Minibinder design against a Flavobacteriales DinB-like domain-containing protein

A helical phenylalanine, flanked by tyrosines and aliphatic side chains, marks the binding site on this DinB-like domain-containing protein from Flavobacteriales. Lysines, glutamates and glutamines lie around that hydrophobic patch. All structures here are computed, so every effect on binding is a prediction and none is a measurement.

Target sequence: MDIFRLIQDIKRHLKLSFDEVDRWFDKDKETLNFQPSNGGWTIQQILEHIYLTNFYLLILIEKGSKKAIRNYQNLDLNIEIKNYSFDQKKFEKVGEYGAFEWIRPEHMEPKGELNLNEIRSLISQQYDQCLDYLDLMKNGEGLLCKTTMTVNELGKINVYEYIYFLSLHAQRHVTQMKNNELETIKNLKK

Starting binder sequence: MTEEEKKVEKYVEKFVKEYGEFKKKGSAAYYEFQRQIIRFAAGLSDDGIDKFFTLLDKRIKELQ

Modelled complex:
């Protein structure tokens, strides 16, 4: 496995996802606050959910990165790199809105604790944290720790795959926000 | 109550008391507060992380 290419691919996905999420903060208040007819989250609530999920995932990424660095002292990293295969198909459904049912903890539900400017700033800083973890693990160290992801189809994933999952979760919710915006536009024309 | 559970409750109270201070000082200070939480929680078991995050979120919600 080419670790440099894997990291560059993850960085590309992070940038695309975070840039797109950031543009949603510039929508007008009517669009951001529109309650969809199915009773789902507003766009503002979706943005808060993205932040809350990123925060939780960064705890797991911090834990995994520290364990991976400790394991490097006792493992042959070259063997792990040689045997690693990134299964992109395994993750394709994570980014697809509606592809499977997510079971999420209550603390990831938006609660209105933060205003939009706070959420925007925190999400931007979470992007920088992800880049810092990728730099910390630039030699393949992220392969040396696997933990179980709560999404049933993923099983045990390494630290690079946790960071990739984080970007795909954001992409999934961009589609959800687009659907909310389309409904808002329809209601404004009435 | 386990030693980890006691530690979780102690640090949740610590972070709750500090929450408003760091938030008021601006995004850079609040970001550093978030990083302190991440570093603490990353030292917990998986069950400890879930309990910590749930309890912290509940207690911060009560401040609002």
């Amino acid at each position: 496995m080419d670790i440099f290419r894997l990291i560059q691919d993850i960085k590309r996905h992070l940038k695309l996802s975070f840039d797109e999420v950031d543009r949603w903060f510039d929508k007008d208040k009517e669009t951001l606050n529109f309650q969809p007819s199915n009773g789902g989250w507003t766009i503002q609530q979706i943005l808060e959910h993205i932040y809350l999920t990123n925060f939780y995932l960064l705890i797991l990424i911090e834990k995994g990165s520290k364990k991976a660095i400790r394991n490097y002292q006792n493992l042959d990293l070259n063997i792990e790199i040689k045997n690693y295969s990134f299964d992109q198909k395994k993750f394709e459904k994570v980014g697809e809105y509606g592809a499977f049912e997510w079971i999420r903890p209550e603390h990831m539900e938006p609660k209105g604790e933060l205003n939009l400017n706070e959420i925007r700033s925190l999400i931007s800083q979470q992007y920088d944290q992800c880049l810092d973890y990728l730099d910390l693990m630039k030699n393949g160290e992220g392969l040396l720790c696997k933990t179980t992801m709560t999404v049933n189809e993923l099983g045990k994933i390494n630290v690079y795959e946790y960071i990739y999952f984080l970007s795909l979760h954001a992409q999934r919710h961009v589609t959800q926000m687009k659907n909310n915006e389309l409904e808002t536009i329809k209601n404004l024309k009435k | 109550m386990t030693e980890e559970e006691k530690k979780v409750e102690k640090y949740v109270e610590k972070f709750v008391k500090e929450y408003g201070e760091f938030k008021k000082k601006g995004s850079a200070a609040y970001y550093e507060f978030q990083r302190q939480i991440i570093r603490f929680a990353a030292g917990l078991s998986d069950d400890g992380i879930d309990k910590f995050f749930t309890l912290l979120d509940k207690r911060i919600k009560e401040l609002q």

The binder has 64 residues and three helices. Changes are always in the binder, and each mutant is built from and compared with the baseline, the best design up to that point.

1. Y19W/L44A. Binder Y19, in helix 1, grazes target E113, and the backbone of loop residue L44 hydrogen-bonds to target K63. The mutant ranks far lower and is dropped. The model cannot place it reliably on the target, so there are no new contacts to read. The larger ring or the shortened loop side chain could disturb the binder's fold, but their effects cannot be separated.

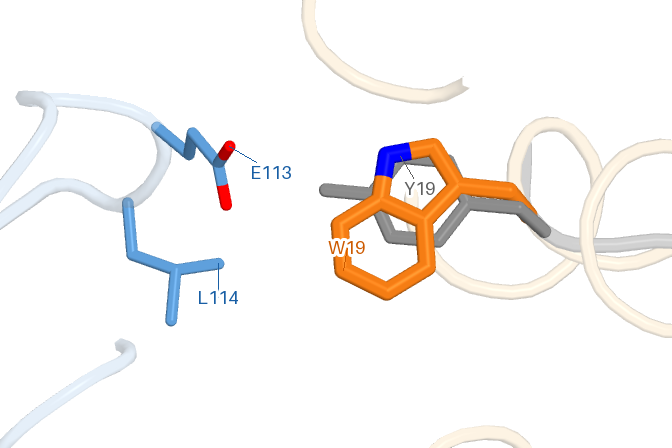
Y19W near target E113 and L114, with the mutant overlaid on the baseline pose, the old side chain gray, the new one orange and target residues blue. The close-ups each come from a single predicted structure, whose polar contacts are dashed; only those that persist from model to model count as bonds in the text.

2. A42I. Binder A42, in helix 2, sits against target E62 and K63. The change is predicted to be very harmful, and no dependable binding pose emerges. A branched side chain probably needs more room than the target helix leaves here.

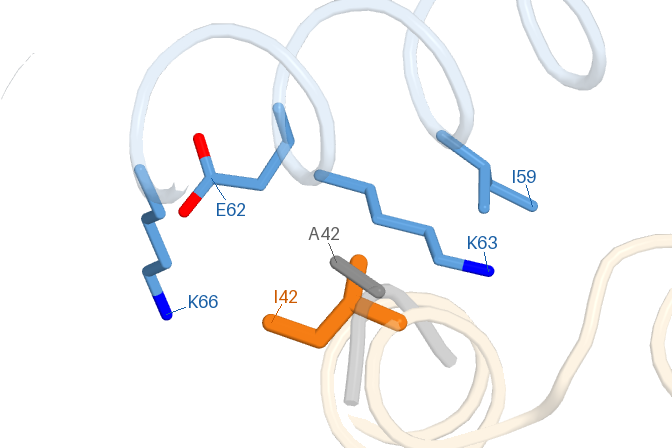
A42I with target I59, E62, K63 and K66.

3. Y31W. Binder Y31, in helix 2, lies against target Q125 and Q129. This mutant ranks about level with the baseline and is not kept. Tryptophan retains those neighbors and also reaches target L122 and Q126. This surface seems to accept either aromatic ring, with no evident return on the extra coverage.

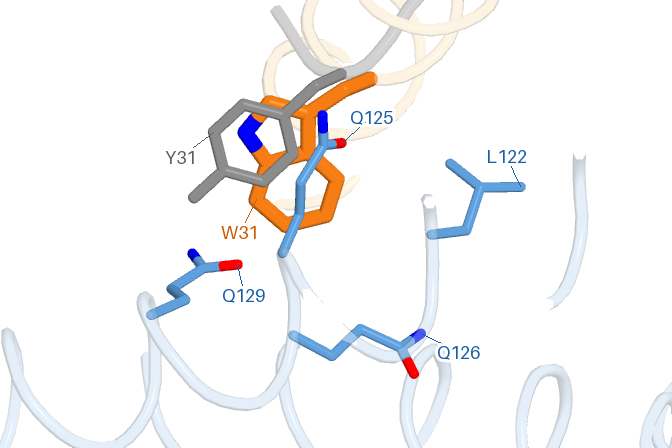
Y31W with target L122, Q125, Q126 and Q129.

4. Q34N. Binder Q34, in helix 2, hydrogen-bonds to target Y51 and touches target F55. The change is predicted to be harmless but brings no gain, so glutamine stays. Asparagine makes the same contacts, suggesting that the shorter amide can do the same job.

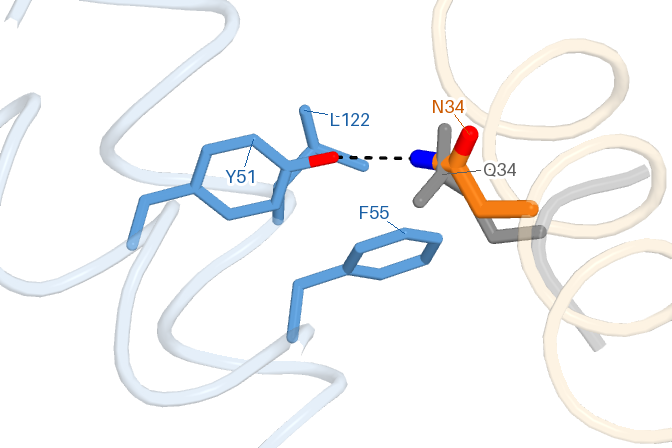
Q34N with target Y51, F55 and L122.

5. F53L. Binder F53, in helix 3, meets target F55, Y56, I59 and H107. The mutant is expected to be a much stronger binder and becomes the baseline. Leucine stays against Y56, I59 and H107 but no longer reaches F55. The contacts alone do not explain the gain; possibly the smaller, more flexible side chain lets the helices settle better onto the hydrophobic patch.

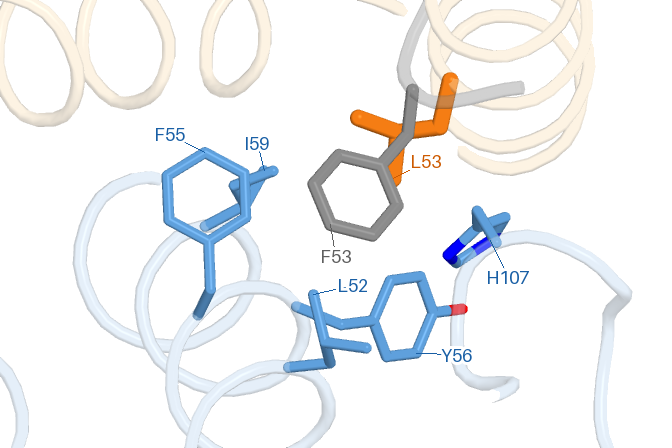
F53L with target L52, F55, Y56, I59 and H107.

6. D57R. On the F53L baseline, binder D57 in helix 3 touches target K111 and forms a salt bridge with it. Reversing the charge leaves the ranking essentially unchanged, and aspartate is retained. Arginine forms salt bridges with target E48 and E113, lies along target L52 and H107, and hydrogen-bonds to the backbone of H107 and E109. Binder D50 also picks up a hydrogen bond to H107. The cost of desolvating and ordering a long charged side chain may offset these additions.

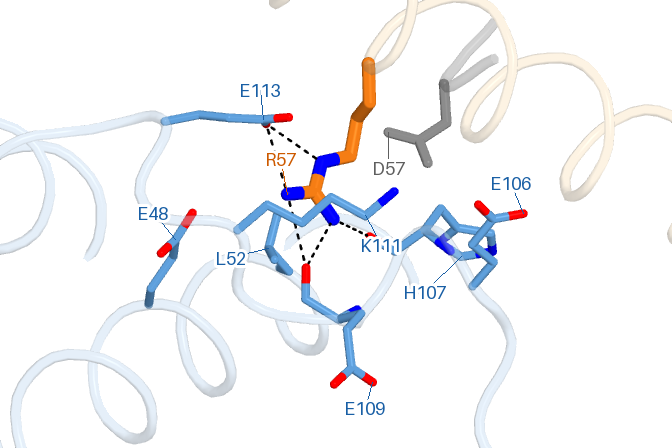
D57R with target E48, L52, H107, E109, K111 and E113.

7. A42V. The methyl group of binder A42 still rests against target E62 and K63. With valine, the design ranks far lower and is set aside. Valine touches the same residues, but binder I38 loses target L58, while binder D50 gains a hydrogen bond to target H107 and binder K61 meets target K111. As with isoleucine, crowding is the likely cause, here apparently shifting the binder on the site.

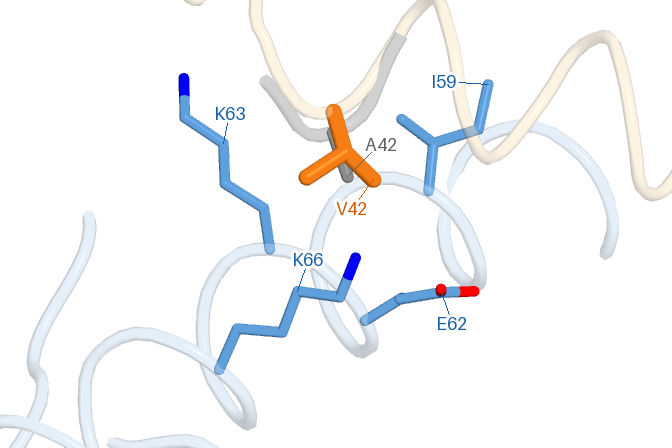
A42V with target I59, E62, K63 and K66.

8. Y31M/L44W. In this baseline, binder Y31 contacts target L122 and Q125 and hydrogen-bonds to Q129 and the backbone of Q125. Binder L44 makes its backbone hydrogen bond to target K63. A weaker binder is expected from this pair, which is not kept. Methionine touches target S121 and Q125 but makes none of the tyrosine's hydrogen bonds, while W44 preserves the link to K63. Losing the aromatic ring and its polar group is a plausible cause, although the loop tryptophan may contribute.

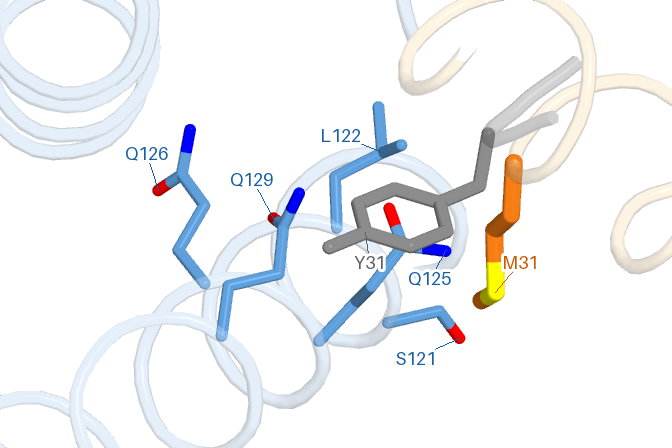
Y31M with target S121, L122, Q125, Q126 and Q129.

9. A42Y/D46E. Binder A42 faces target E62 and K63, and binder D46, in helix 3, forms a salt bridge with that same lysine. Together the changes are predicted to be severely harmful, leaving the binder without a trustworthy placement. A clash from tyrosine would fit the isoleucine and valine results, but the effect of lengthening the acid at 46 is not isolated.

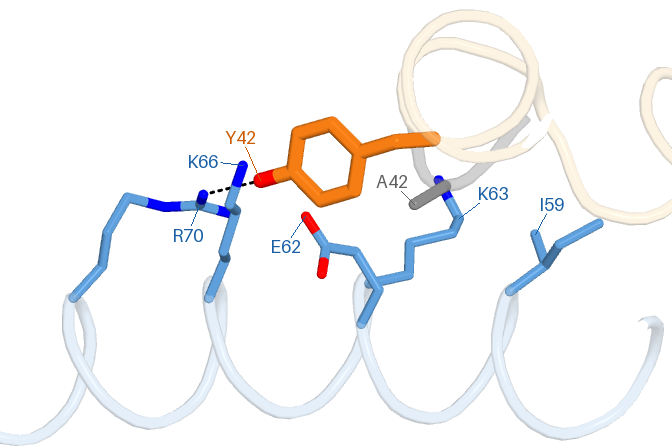
A42Y with target I59, E62, K63, K66 and R70.

10. Q34N. The shorter amide is now tried alongside F53L, where binder Q34 still hydrogen-bonds to target Y51 and touches F55. The mutant ranks about the same, and the baseline stands. Asparagine again preserves both interactions, so the exact length of the amide appears to matter little.

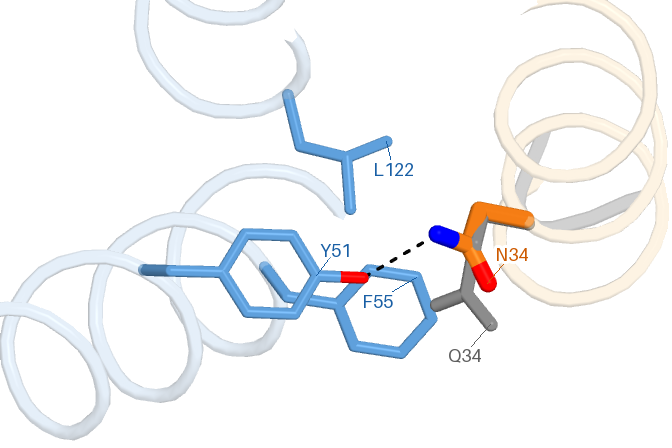
Q34N with target Y51, F55 and L122.

11. S27T/Y30F. In binder helix 2, S27 hydrogen-bonds to target S121, and Y30 leans on target L122. The pair is predicted to be helpful and joins F53L in the baseline. Threonine keeps the hydrogen bond and adds close contact with target E118 and S121. Phenylalanine remains on L122, and binder Q34 now also nestles against target Y51. The added methyl may fill space, and removing the ring hydroxyl may suit a nonpolar neighbor, but neither change can be credited alone.

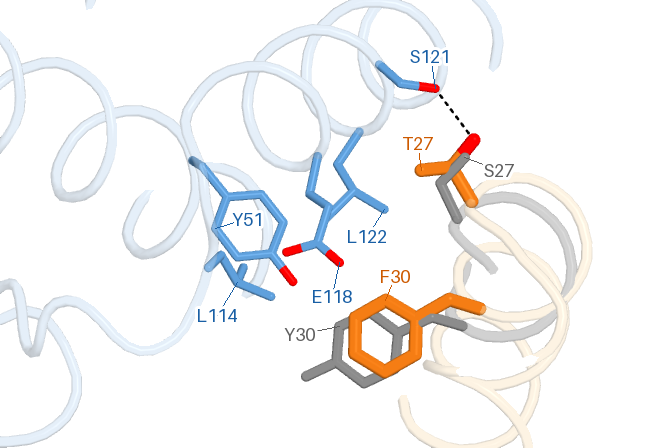
S27T/Y30F with target Y51, L114, E118, S121 and L122.

12. D57R. In the S27T/Y30F/F53L baseline, binder D57 touches target H107 and pairs with K111. The change is predicted to be neutral and is not adopted. Arginine again bridges to target E48 and E113, contacts L52 and H107, and bonds to the backbone of H107 and E109. Binder D50 gains its hydrogen bond to H107, but binder T27 loses target S121 and binder Q34 fits less closely against target Y51. The local gains may be balanced by their cost and by these losses.

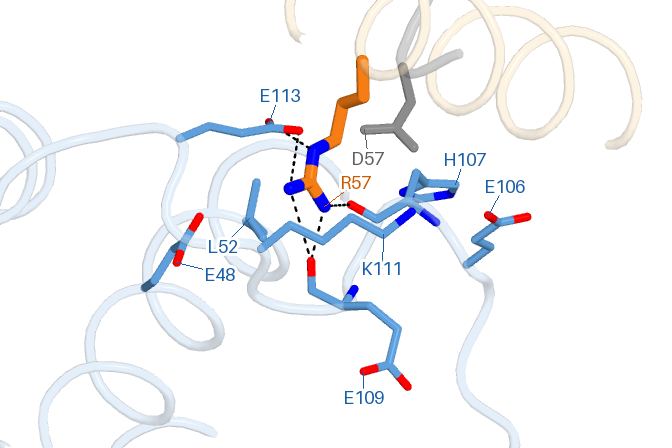
D57R with target E48, L52, H107, E109, K111 and E113.

13. K23Y/Q64A. Binder K23, in helix 1, hydrogen-bonds to the backbone of target E113, and the binder's terminal Q64 touches the same residue. This mutant is expected to be a far weaker binder and is dropped. Neither replacement holds a consistent contact with the target. Binder T27 loses its hydrogen bond to target S121 and binder D57 leaves target H107, although binder D50 gains a bond to target Y56. Releasing the E113 loop probably accounts for the decline, with the share of each change unknown.

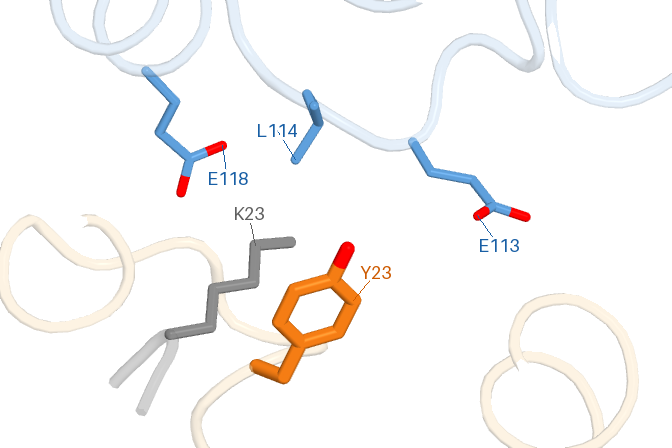
K23Y with target E113, L114 and E118.

14. K23R/A41N. Binder K23 holds the backbone of target E113, while binder A41, in helix 2, sits against target I59. The result ranks far below the baseline, with no reliable pose to inspect. A larger polar group pressed against isoleucine is a reasonable suspect, but arginine at 23 could also be responsible.

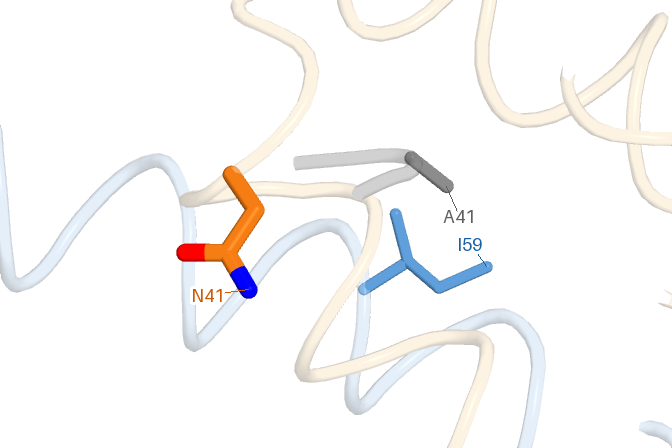
A41N beside target I59, with the mutant overlaid on the baseline pose.

15. Q34N/D57R. Binder Q34 contacts target Y51 and F55 and hydrogen-bonds to Y51; binder D57 touches target H107 and pairs with K111. The combination is predicted to be harmless, without an advantage, and the baseline remains. Asparagine now touches only F55. Arginine contacts target L52 and H107, bonds to the H107 backbone and bridges to E113. Binder D50 gains a hydrogen bond to H107, whereas binder K23 loses its bond to E113 and binder Y31 leaves target L122. The interface seems to exchange contacts for others of similar worth.

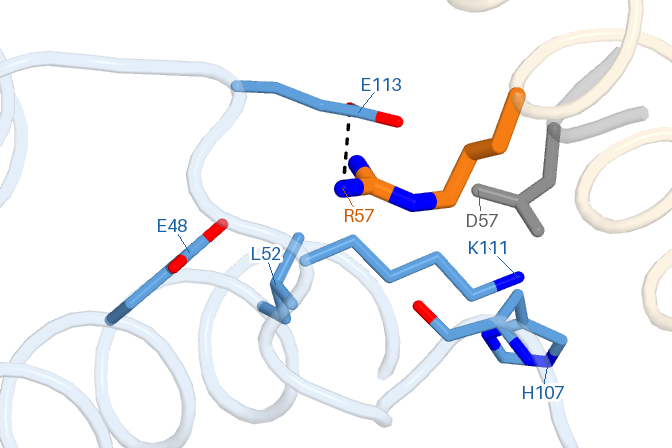
D57R with target E48, L52, H107, K111 and E113.

16. F30A. Binder F30, in helix 2, covers target L122. The alanine mutant ranks lower and is not kept. Its methyl only brushes L122, and the hydrogen bonds from binder T27 to target S121 and from binder Y31 to target Q125 and Q129 disappear. Binder D50 gains one to target Y56. The ring probably both buries the leucine and steadies this part of helix 2.

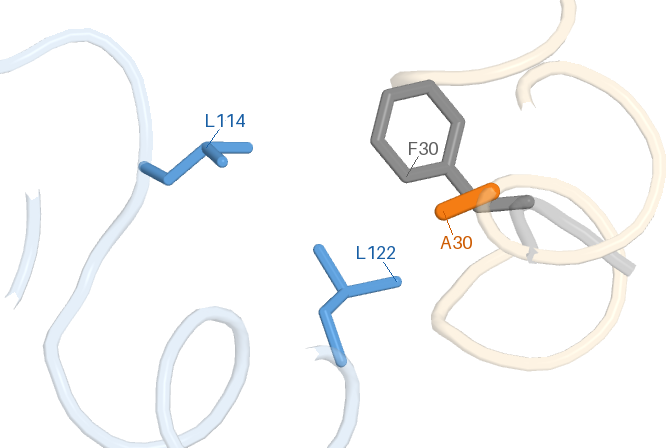
F30A with target L114 and L122.

The best design overall is S27T/Y30F/F53L, which ranks far higher than the start and has a confidently predicted interface.

Final binder sequence: MTEEEKKVEKYVEKFVKEYGEFKKKGTAAFYEFQRQIIRFAAGLSDDGIDKFLTLLDKRIKELQ

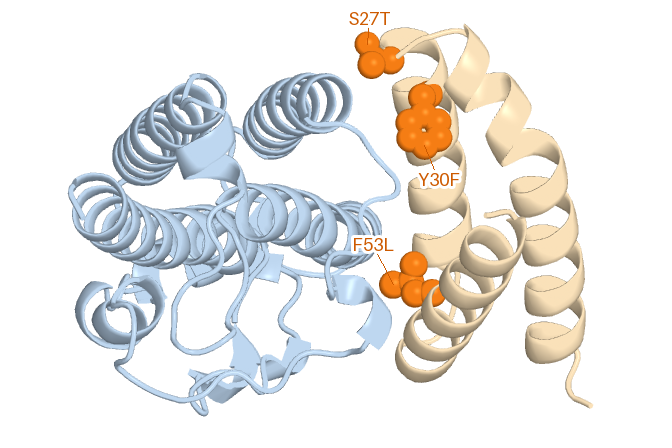
The final complex, with the target pale blue, the binder pale orange and the side chains that differ from the start as orange spheres.

The predictions favor a close hydrophobic fit over target F55, Y56, L58 and I59. Binder I37, I38, A41, I49 and L53 supply it, with leucine strongly preferred to phenylalanine at 53. Binder position 42, facing target E62 and K63, favors alanine: even valine is predicted to be very harmful. Along the target helix carrying S121, L122, Q125 and Q129, the favored arrangement is threonine at binder 27 together with phenylalanine at 30, and an aromatic residue at 31.

Around this core, the best models hold target K63 through binder D46 and the L44 backbone, and target E113 through binder K23 and Q64. Either amide serves at binder 34, and aspartate or arginine at 57, where extra polar contacts bring no predicted gain. The predictions argue against bulk at 42, removing the ring at 30, and giving up the E113 contacts together. A polar residue at 41 and a nonaromatic one at 31 also warrant caution, though each was tested only alongside another change.